# Side-chain substitutions in a nanobody directed at a bacterial protein phosphatase

The starting design is a nanobody (VHH) modelled against a protein tyrosine/serine phosphatase from Alphaproteobacteria. All structures and binding effects described here are computed, and only experiment could confirm them. Numbering runs sequentially along each chain and follows no antibody scheme.

Target sequence: MQKTSPTFTGYLRRAARVAAVLVGGFAATAGGFYAHMVWTTNLHPVIEGQVYRSSQPSAATIAQFQKQYGIKTIINLRGDNSGHHWYDNEVAEAKQLDINHIDFRMSSARELTQEQAEQLVAIMRDAPKPILIHCQAGSDRTGLASALYLAAIAKVDEATAEHQMSIVYGHISLSFLRAYAMDRTFEKLEPWLRLSAS

Starting nanobody: QVQLQESGGGLVQAGGSLRLSCAASGTTYPIYAMGWYRQAPGKERELVAGINDDGRTYYADSVKGRFTISRDNAKNTVYLQMNSLKPEDTAVYYCAVKIALSKTFEIYLDYWGQGTQVTVSS

This is the structural model for those sequences.
């Protein structure tokens, strides 16, 4: 059997150590980011004082957000889930705090039609402010709704509005991922958004 | 605006029965779901029972087999038949409805009644 040269074997060990460090660093960074999202309920202002976004909040978190931000409306993008504890608790807490509660079912894997987007925009426009918009992770469906608010209601340019669907909020814009349906929806609606911007 | 009129609460001895009613009016939108929540002193509000417009029902584990929910779509009224009542069932019972802004797209808005007291003495 031929032995590898000491230089070649040394190179392979060093390359393996570098790869292990890079993999370990990536895992630690991703884990830290995920922990921060969970700790904060992925809460972010979309427009300070008017629109907030989050992952699915507990009843206690809803009370905290109401006290801190004065939330008047919750838009639940997971839709009606009557009989599930998280949903029943959300509805009950909204009533306890005199918060309007609206279900609007979306799937992160399915594009909205223009008709659905028009209805969502109308709901967001008319709802008492401030609004809290949430889904499960607060990344994909919530990102699309937030982008539509900025583009169609707040009249923010489309490129800036589209940032609401970004890794900052946990949304990954890669076309082979199912959640890319949110990105395709916004792109498909751009002509309508430009016409509605008047 | 949707208006909810609740009735049928009161005082009853353990093992007894009550029937709650809640009539909804004041909307041209379909009423997708009707149901009951309850809140005991010092406790969180919890779902008791619900019924959709297709007759599908759901119940809290604590009331299964004792409570029966039903609705009369012609009257937009939901009923909760409460049998074998226990002191633990003592609470304010709230009627809740979901109106459908769009059934096709599953867009719902929640409305609530004033609440009716149910007291079960031992």
């Amino acid at each position: 059997m031929q032995k590898t040269s000491p230089t070649f074997t040394g190179y392979l060990r060093r390359a393996a150590r570098v790869a292990a460090v890079l993999v370990g660093g990536f895992a630690a960074t991703a884990g830290g980011f995920y922990a921060h999202m969970v700790w904060t309920t992925n809460l972010h202002p979309v427009i300070e004082g008017q629109v907030y976004r989050s992952s699915q909040p507990s009843a206690a978190t809803i009370a905290q957000f109401q006290k801190q931000y004065g939330i008047k409306t919750i838009i639940n993008l997971r839709g009606d889930n009557s009989g599930h504890h998280w949903y029943d608790n959300e509805v009950a807490e909204a009533k306890q705090l005199d918060i309007n509660h609206i279900d609007f079912r979306m799937s992160s894997a399915r594009e909205l039609t223009q008709e659905q987007a028009e209805q969502l925009v109308a709901i967001m426009r008319d709802a008492p402010k401030p609004i809290l918009i949430h889904c499960q992770a607060g990344s994909d469906r919530t990102g699309l709704a937030s982008a539509l608010y900025l583009a169609a209601i707040a009249k923010v340019d489309e490129a800036t509005a589209e940032h609401q669907m970004s890794i900052v909020y946990g949304h990954i814009s890669l076309s082979f991922l199912r959640a890319y349906a949110m990105d395709r929806t916004f792109e498909k609606l751009e002509p309508w958004l430009r016409l509605s911007a008047s | 605006q949707v208006q909810l009129q609740e009735s049928g609460g009161g005082l009853v001895q353990a093992g007894g029965s009550l029937r709650l009613s809640c009539a909804a009016s004041g909307t041209t939108y379909p009423i997708y779901a009707m149901g009951w929540y309850r809140q005991a002193p010092g406790k969180e509000r919890e779902l008791v029972a619900g019924i959709n417009d297709d007759g599908r029902t759901y119940y809290a584990d604590s009331v299964k087999g004792r409570f029966t929910i039903s609705r009369d779509n012609a009257k937009n009224t939901v009923y909760l038949q409460m049998n074998s009542l226990k002191p633990e069932d003592t609470a304010v019972y709230y009627c809740a409805v979901k109106i459908a802004l769009s059934k096709t797209f599953e867009i719902y808005l929640d409305y609530w009644g004033q609440g009716t007291q149910v007291t079960v003495s031992s």

The nanobody lays CDR3 along a target strand, where E106, Y108 and D110 form backbone hydrogen bonds with target R105, D103 and H101, respectively. Nearby, binder K98 pairs with target D80 and D103, while binder F105 lies against the target helix bearing E115, Q116 and Q119. Framework residues Y37, R45, L47 and W112 cover a second target helix, around D88 to K95.

Each variant is built on and compared with the reference, the best design so far, beginning with this one.

## 1. Y32L, F105Y and E106D

Regarding the target, the Y32L, F105Y and E106D variant is predicted to be a far worse binder than the reference. Originally, binder Y32 in CDR1 grazes target D80, F105 rests on the helix, and E106 forms a salt bridge with target R105. The variant cannot be placed reliably on the target, and no single substitution can be blamed.

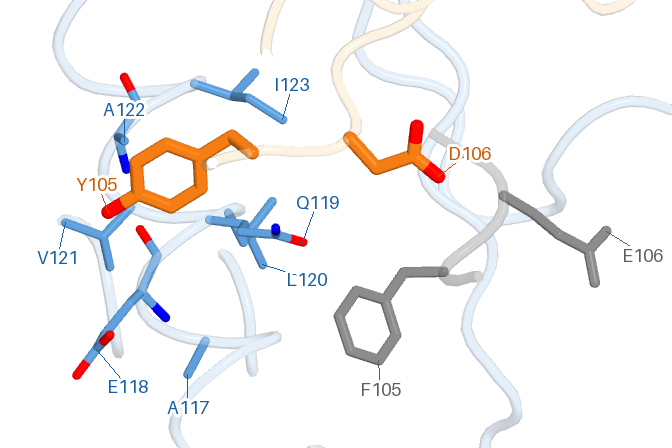
F105Y and E106D laid onto the earlier design's pose near target A117 to I123, with old side chains gray, new ones orange and target residues blue. These views use one predicted model apiece and draw its polar contacts as dashes; the text follows the consensus of the predictions, so the two can differ.

## 2. E106Y, I107T and L109I

With E106Y, I107T and L109I, the binder is predicted to hold the target much less firmly. In the reference, I107 sits among target F104, Q119 and I123, and L109 leans on target I102. Losing the charge at 106 and shrinking the nonpolar side chain at 107 could both be costly, but the modelled complex is too uncertain to tell.

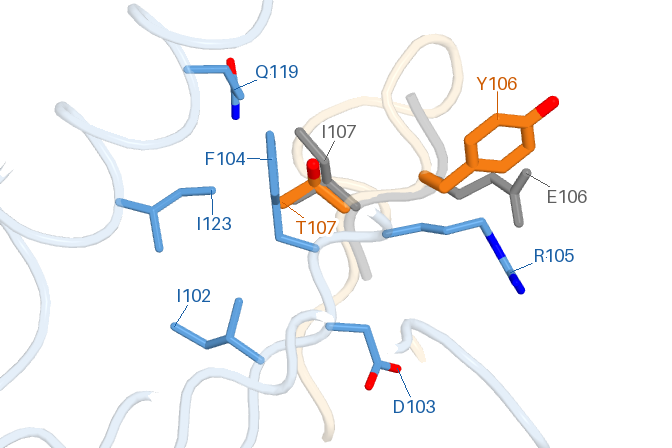
I107T and E106Y with target I102 to R105, Q119 and I123.

## 3. E106Y

With E106Y alone, the binder likely ranks far below the reference. Tyrosine cannot reproduce the glutamate's salt bridge to target R105, and no dependable binding arrangement emerges. This substitution by itself could account for the previous result, which therefore says little about I107T or L109I.

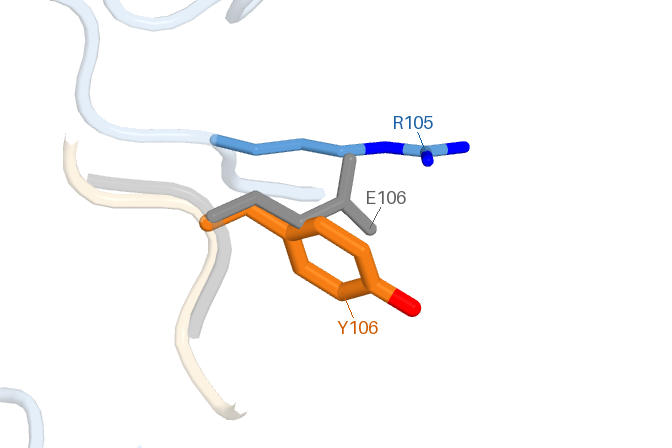
E106Y beside target R105.

## 4. Y32E, K98H and L109R

As for Y32E, K98H and L109R, the binder ends up binding much worse in the prediction, with its position unresolved. The original K98 pairs with target D80 and D103 and hydrogen-bonds to target Y87. Histidine is shorter and mostly neutral, while Y32E brings an acid near target D80. Either might disturb this acidic patch, and the effect of replacing L109 beside target I102 cannot be separated from theirs.

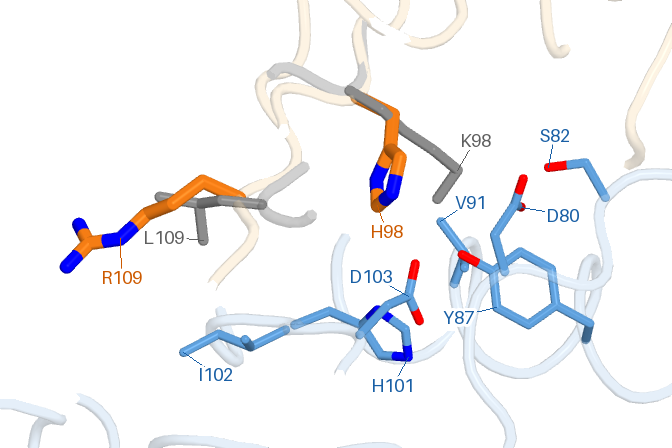
K98H and L109R laid onto the earlier design's pose, with target D80, Y87 and H101 to D103.

## 5. Y32N, Y58N and D110H

The variant carrying Y32N, Y58N and D110H behaves computationally as a severely compromised binder. It removes aromatic rings next to target D80 and S82, along with the aspartate that hydrogen-bonds to target H101. Without a trustworthy model of the complex, the cost of each change remains unknown.

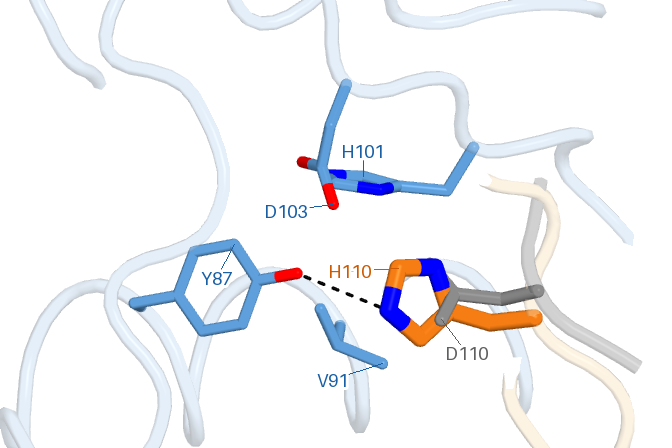
D110H with target Y87, V91, H101 and D103.

## 6. F105L, Y108I and D110G

Regarding the target, the F105L, Y108I and D110G variant is expected to be a much poorer binder, and it finds no convincing placement. It gives up the F105 ring on the target helix and the Y108 ring against target D80 and D103. Glycine at 110 may also loosen the backbone that pairs with target H101.

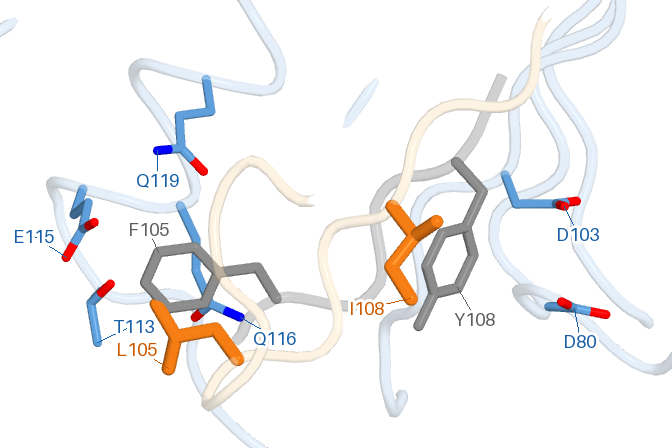
F105L and Y108I with target D80, D103, E115, Q116 and Q119.

## 7. S102K

With S102K, the binder is predicted to hold the target about as firmly as before. The CDR3 serine only brushes target Q119, whereas lysine reaches target E115 to form a salt bridge. Meanwhile, binder E106 loses its backbone hydrogen bond to target R105, which may offset the gain. The reference stays unchanged.

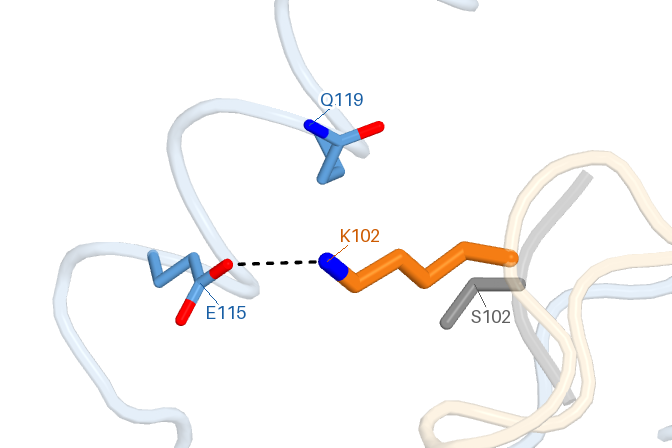
S102K with target E115 and Q119.

## 8. I107Y

With I107Y, the binder likely ranks far below the reference. Isoleucine fits between target F104 on the strand and target Q119 and I123 on the helix. A longer ring with a polar tip plausibly overfills this space, although the variant yields no reliable structure in which to check.

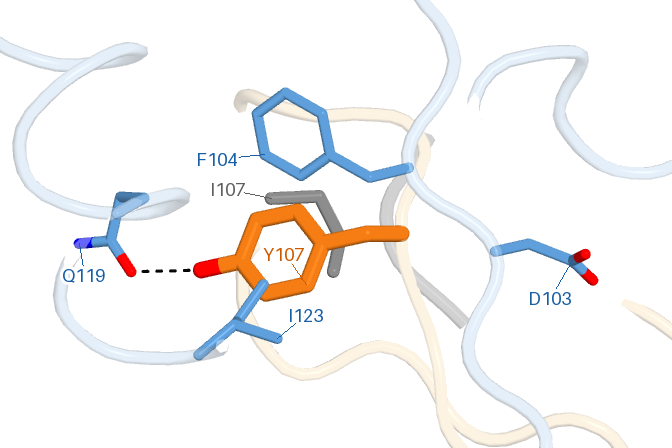
I107Y with target D103, F104, Q119 and I123.

## 9. F105I, Y108Q and D110E

As for F105I, Y108Q and D110E, the binder ends up with much worse predicted binding and no well-defined position. As in variant 6, the rings lying against the target helix and target D80 and D103 disappear together, and the side chain facing target H101 changes. The repetition hints that these rings matter, without isolating either.

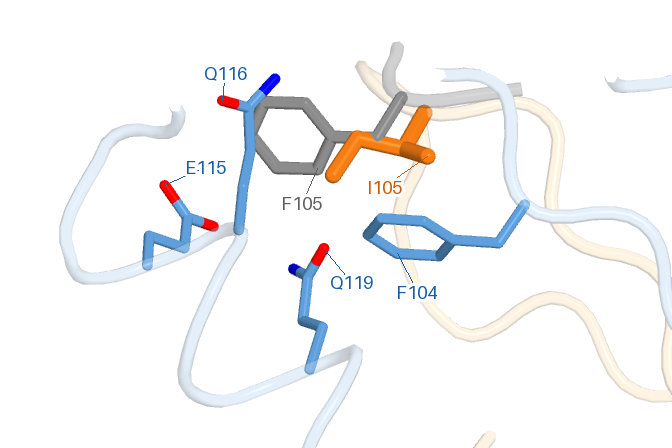
F105I with target F104, E115, Q116 and Q119.

## 10. L109Q

Variant L109Q behaves as a greatly improved binder in the prediction. Glutamine keeps leucine's contact with target I102. Elsewhere, binder Y32 settles against target D80 and hydrogen-bonds to it, and Y37 reaches target V91, while K98 loses its salt bridge to target D80 and W112 leaves target A92. A long, polar-tipped side chain may suit this strand position better, though the local contacts do not explain so large a gain. This variant becomes the reference.

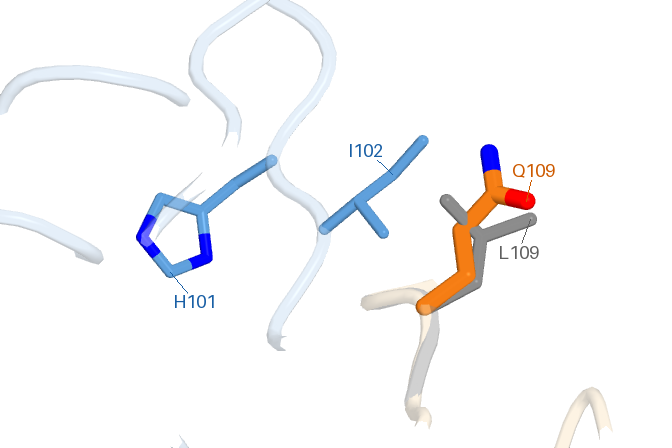
L109Q with target H101 and I102.

## 11. Y29R, F105Y and D110A

Regarding the target, the Y29R, F105Y and D110A variant is predicted to be about as good a binder as the reference. Position 29 makes no lasting contact with either side chain. Y105 keeps the helix contacts and adds hydrogen bonds to target T113 and E115. A110 retains only the backbone bond to target H101, but removes an acid near target D103. Binder K98 shifts its salt bridge from target D103 to D80. Gains and losses may cancel, and none of these substitutions is kept.

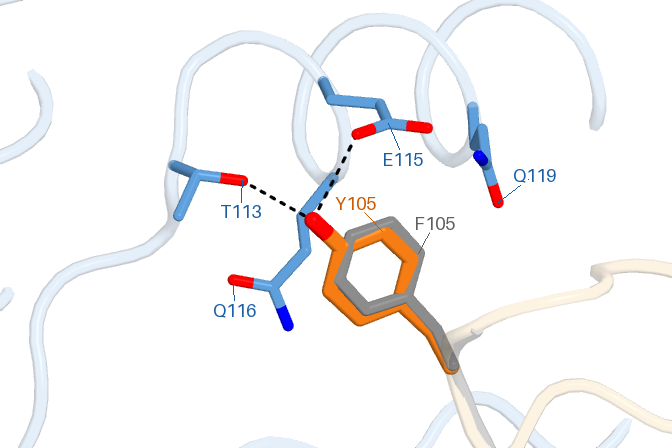
F105Y with target T113, E115, Q116 and Q119.

## 12. A33T, N52F and Q109R

With A33T, N52F and Q109R, the binder is predicted to hold the target more firmly. Positions 33 and 52 previously made no persistent contact; now T33 skims target S82 and the F52 ring in CDR2 rests against it. R109 exchanges contact with target I102 for a hydrogen bond to target N100, while binder Y32 loses its hydrogen bond to target D80. Both the added loop coverage and arginine's reach may contribute, and all three substitutions enter the reference.

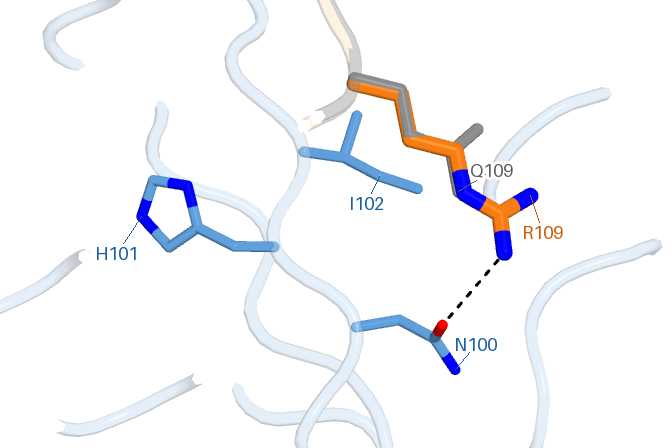
Q109R with target N100, H101 and I102.

## 13. K98L

With K98L, the binder likely ranks far below the reference and can no longer be positioned with confidence. Leucine can supply neither the salt bridge to target D103 nor the hydrogen bond to target Y87. Consistent with variant 4, this acidic patch appears to need a long, positively charged partner.

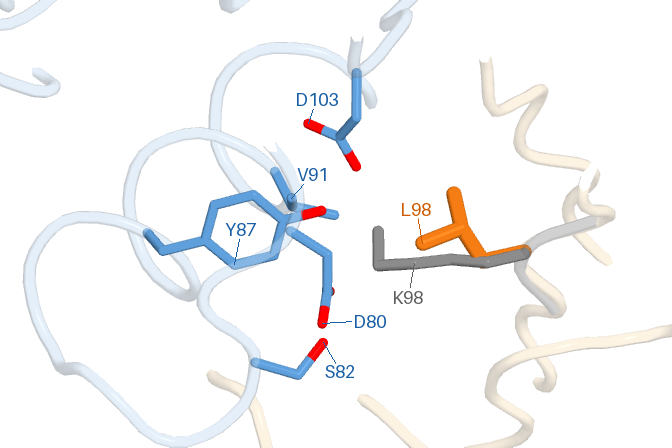
K98L laid onto the earlier design's pose, with target D80, S82, Y87, V91 and D103.

## 14. E106D

As for E106D, the binder ends up binding about as well as before in the model. The shorter acid preserves the salt bridge, backbone bond and close contact with target R105. E106 is retained. Since F105Y was also tolerated in variant 11, suspicion for variant 1 shifts toward Y32L, although the backgrounds differ.

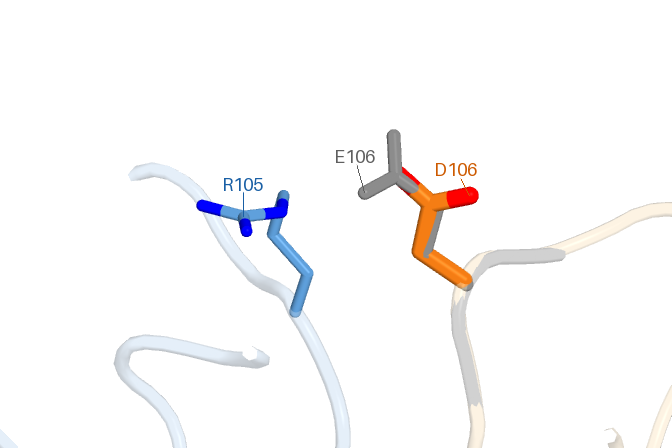
E106D beside target R105.

## 15. F52V, Y58R and S102N

The variant carrying F52V, Y58R and S102N behaves as a compromised binder in the calculation. V52 no longer reaches target S82. R58 still touches that serine and gains a salt bridge to target D88, but loses tyrosine's contact with target G83. N102 preserves the hydrogen bond that S102 now makes to target Q119. Binder Y32 and L47 also lose contact with target D80 and D88, respectively, so reduced surface coverage may outweigh the new charge pair.

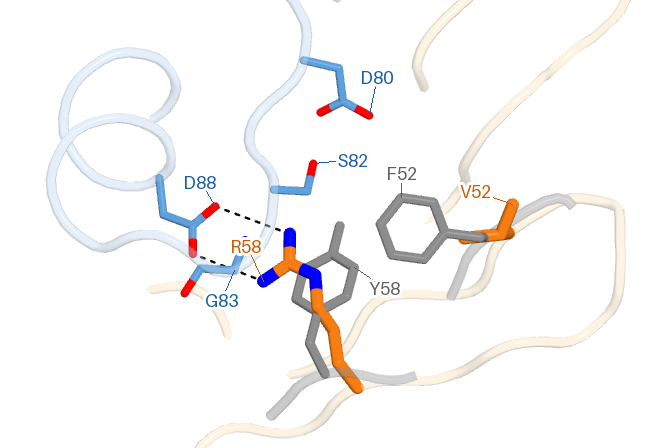
Y58R and F52V with target D80, S82, G83 and D88.

## 16. S102L

Regarding the target, the S102L variant is predicted to be a worse binder than the reference. Leucine touches target Q119 but cannot hydrogen-bond to it. Binder E106 loses its backbone bond to target R105, and R45 leaves target K95. Lysine also cost that backbone bond, so leucine may fare worse because it offers no polar interaction in return.

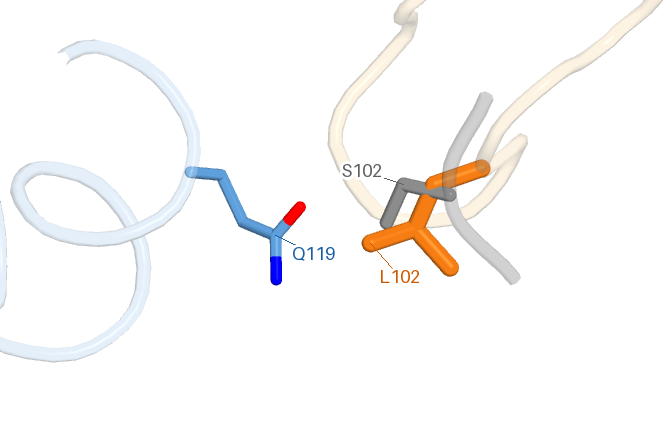
S102L beside target Q119.

## 17. F52W, F105S and R109F

With F52W, F105S and R109F, the binder is expected to hold the target far less firmly. W52 still meets target S82, but binder Y58 no longer does. S105 replaces broad helix contact with a hydrogen bond to target Q119, and F109 trades the bond to target N100 for contact with target I102. Losing the ring at 105 is a plausible cause, though it is not isolated.

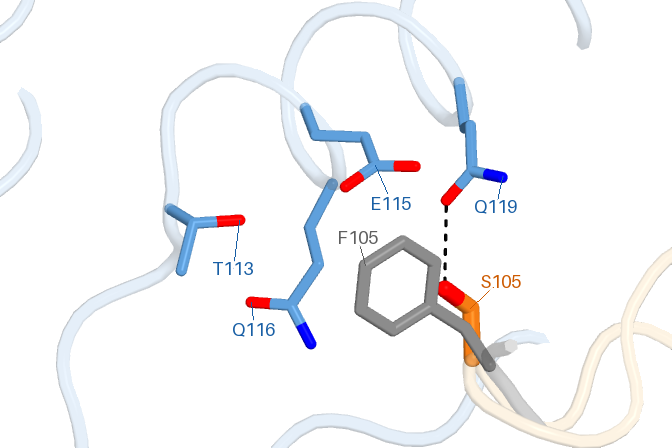
F105S with target T113, E115, Q116 and Q119.

## 18. E106N

With E106N, the binder likely ranks far below the reference. Asparagine still touches target R105, but both the salt bridge and the backbone bond disappear. Binder Y32 and R45 also lose contact with target D80 and K95, respectively. Because the similarly sized aspartate is tolerated and tyrosine is not, negative charge appears to be the requirement.

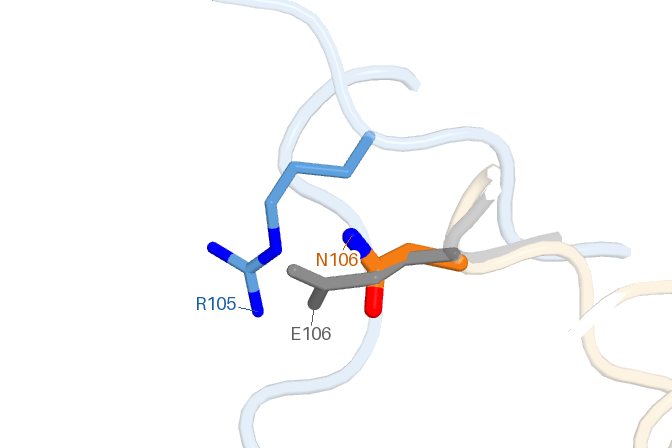
E106N beside target R105.

## The resulting design and the target's preferences

The best design is variant 12, which differs from the start by A33T, N52F and L109R. It is predicted to bind far better, with a confidently modelled interface.

Final nanobody: QVQLQESGGGLVQAGGSLRLSCAASGTTYPIYTMGWYRQAPGKERELVAGIFDDGRTYYADSVKGRFTISRDNAKNTVYLQMNSLKPEDTAVYYCAVKIALSKTFEIYRDYWGQGTQVTVSS

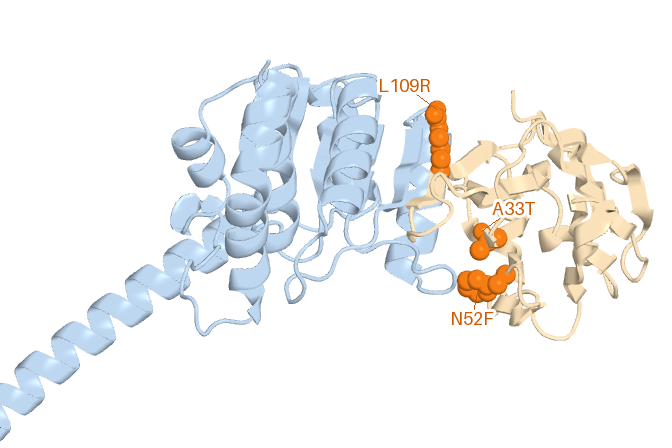
The whole final complex, with the target pale blue, the binder pale orange and side chains that differ from the start as orange spheres.

The predictions favor a CDR3 that pairs its backbone with target H101, D103 and R105, while the framework covers the target helix around V91 and A92. The clearest side-chain requirements are lysine at binder position 98, facing target D80, Y87 and D103, and an acid at 106, facing target R105. Isoleucine suits 107, and a polar residue such as serine suits 102. At 109, the favored designs carry a long polar side chain, either glutamine or arginine.

Evidence from combined substitutions more tentatively supports phenylalanine or tyrosine at 105, tyrosines at 32 and 108, and aromatic rings at 52 and 58 over the target's S82 loop. The side chain at 110 seems less essential than its backbone bond.

The predictions argue against neutralizing 98 or 106, placing a bulky ring at 107 or leucine at 102, and giving up broad aromatic contact for an isolated polar interaction.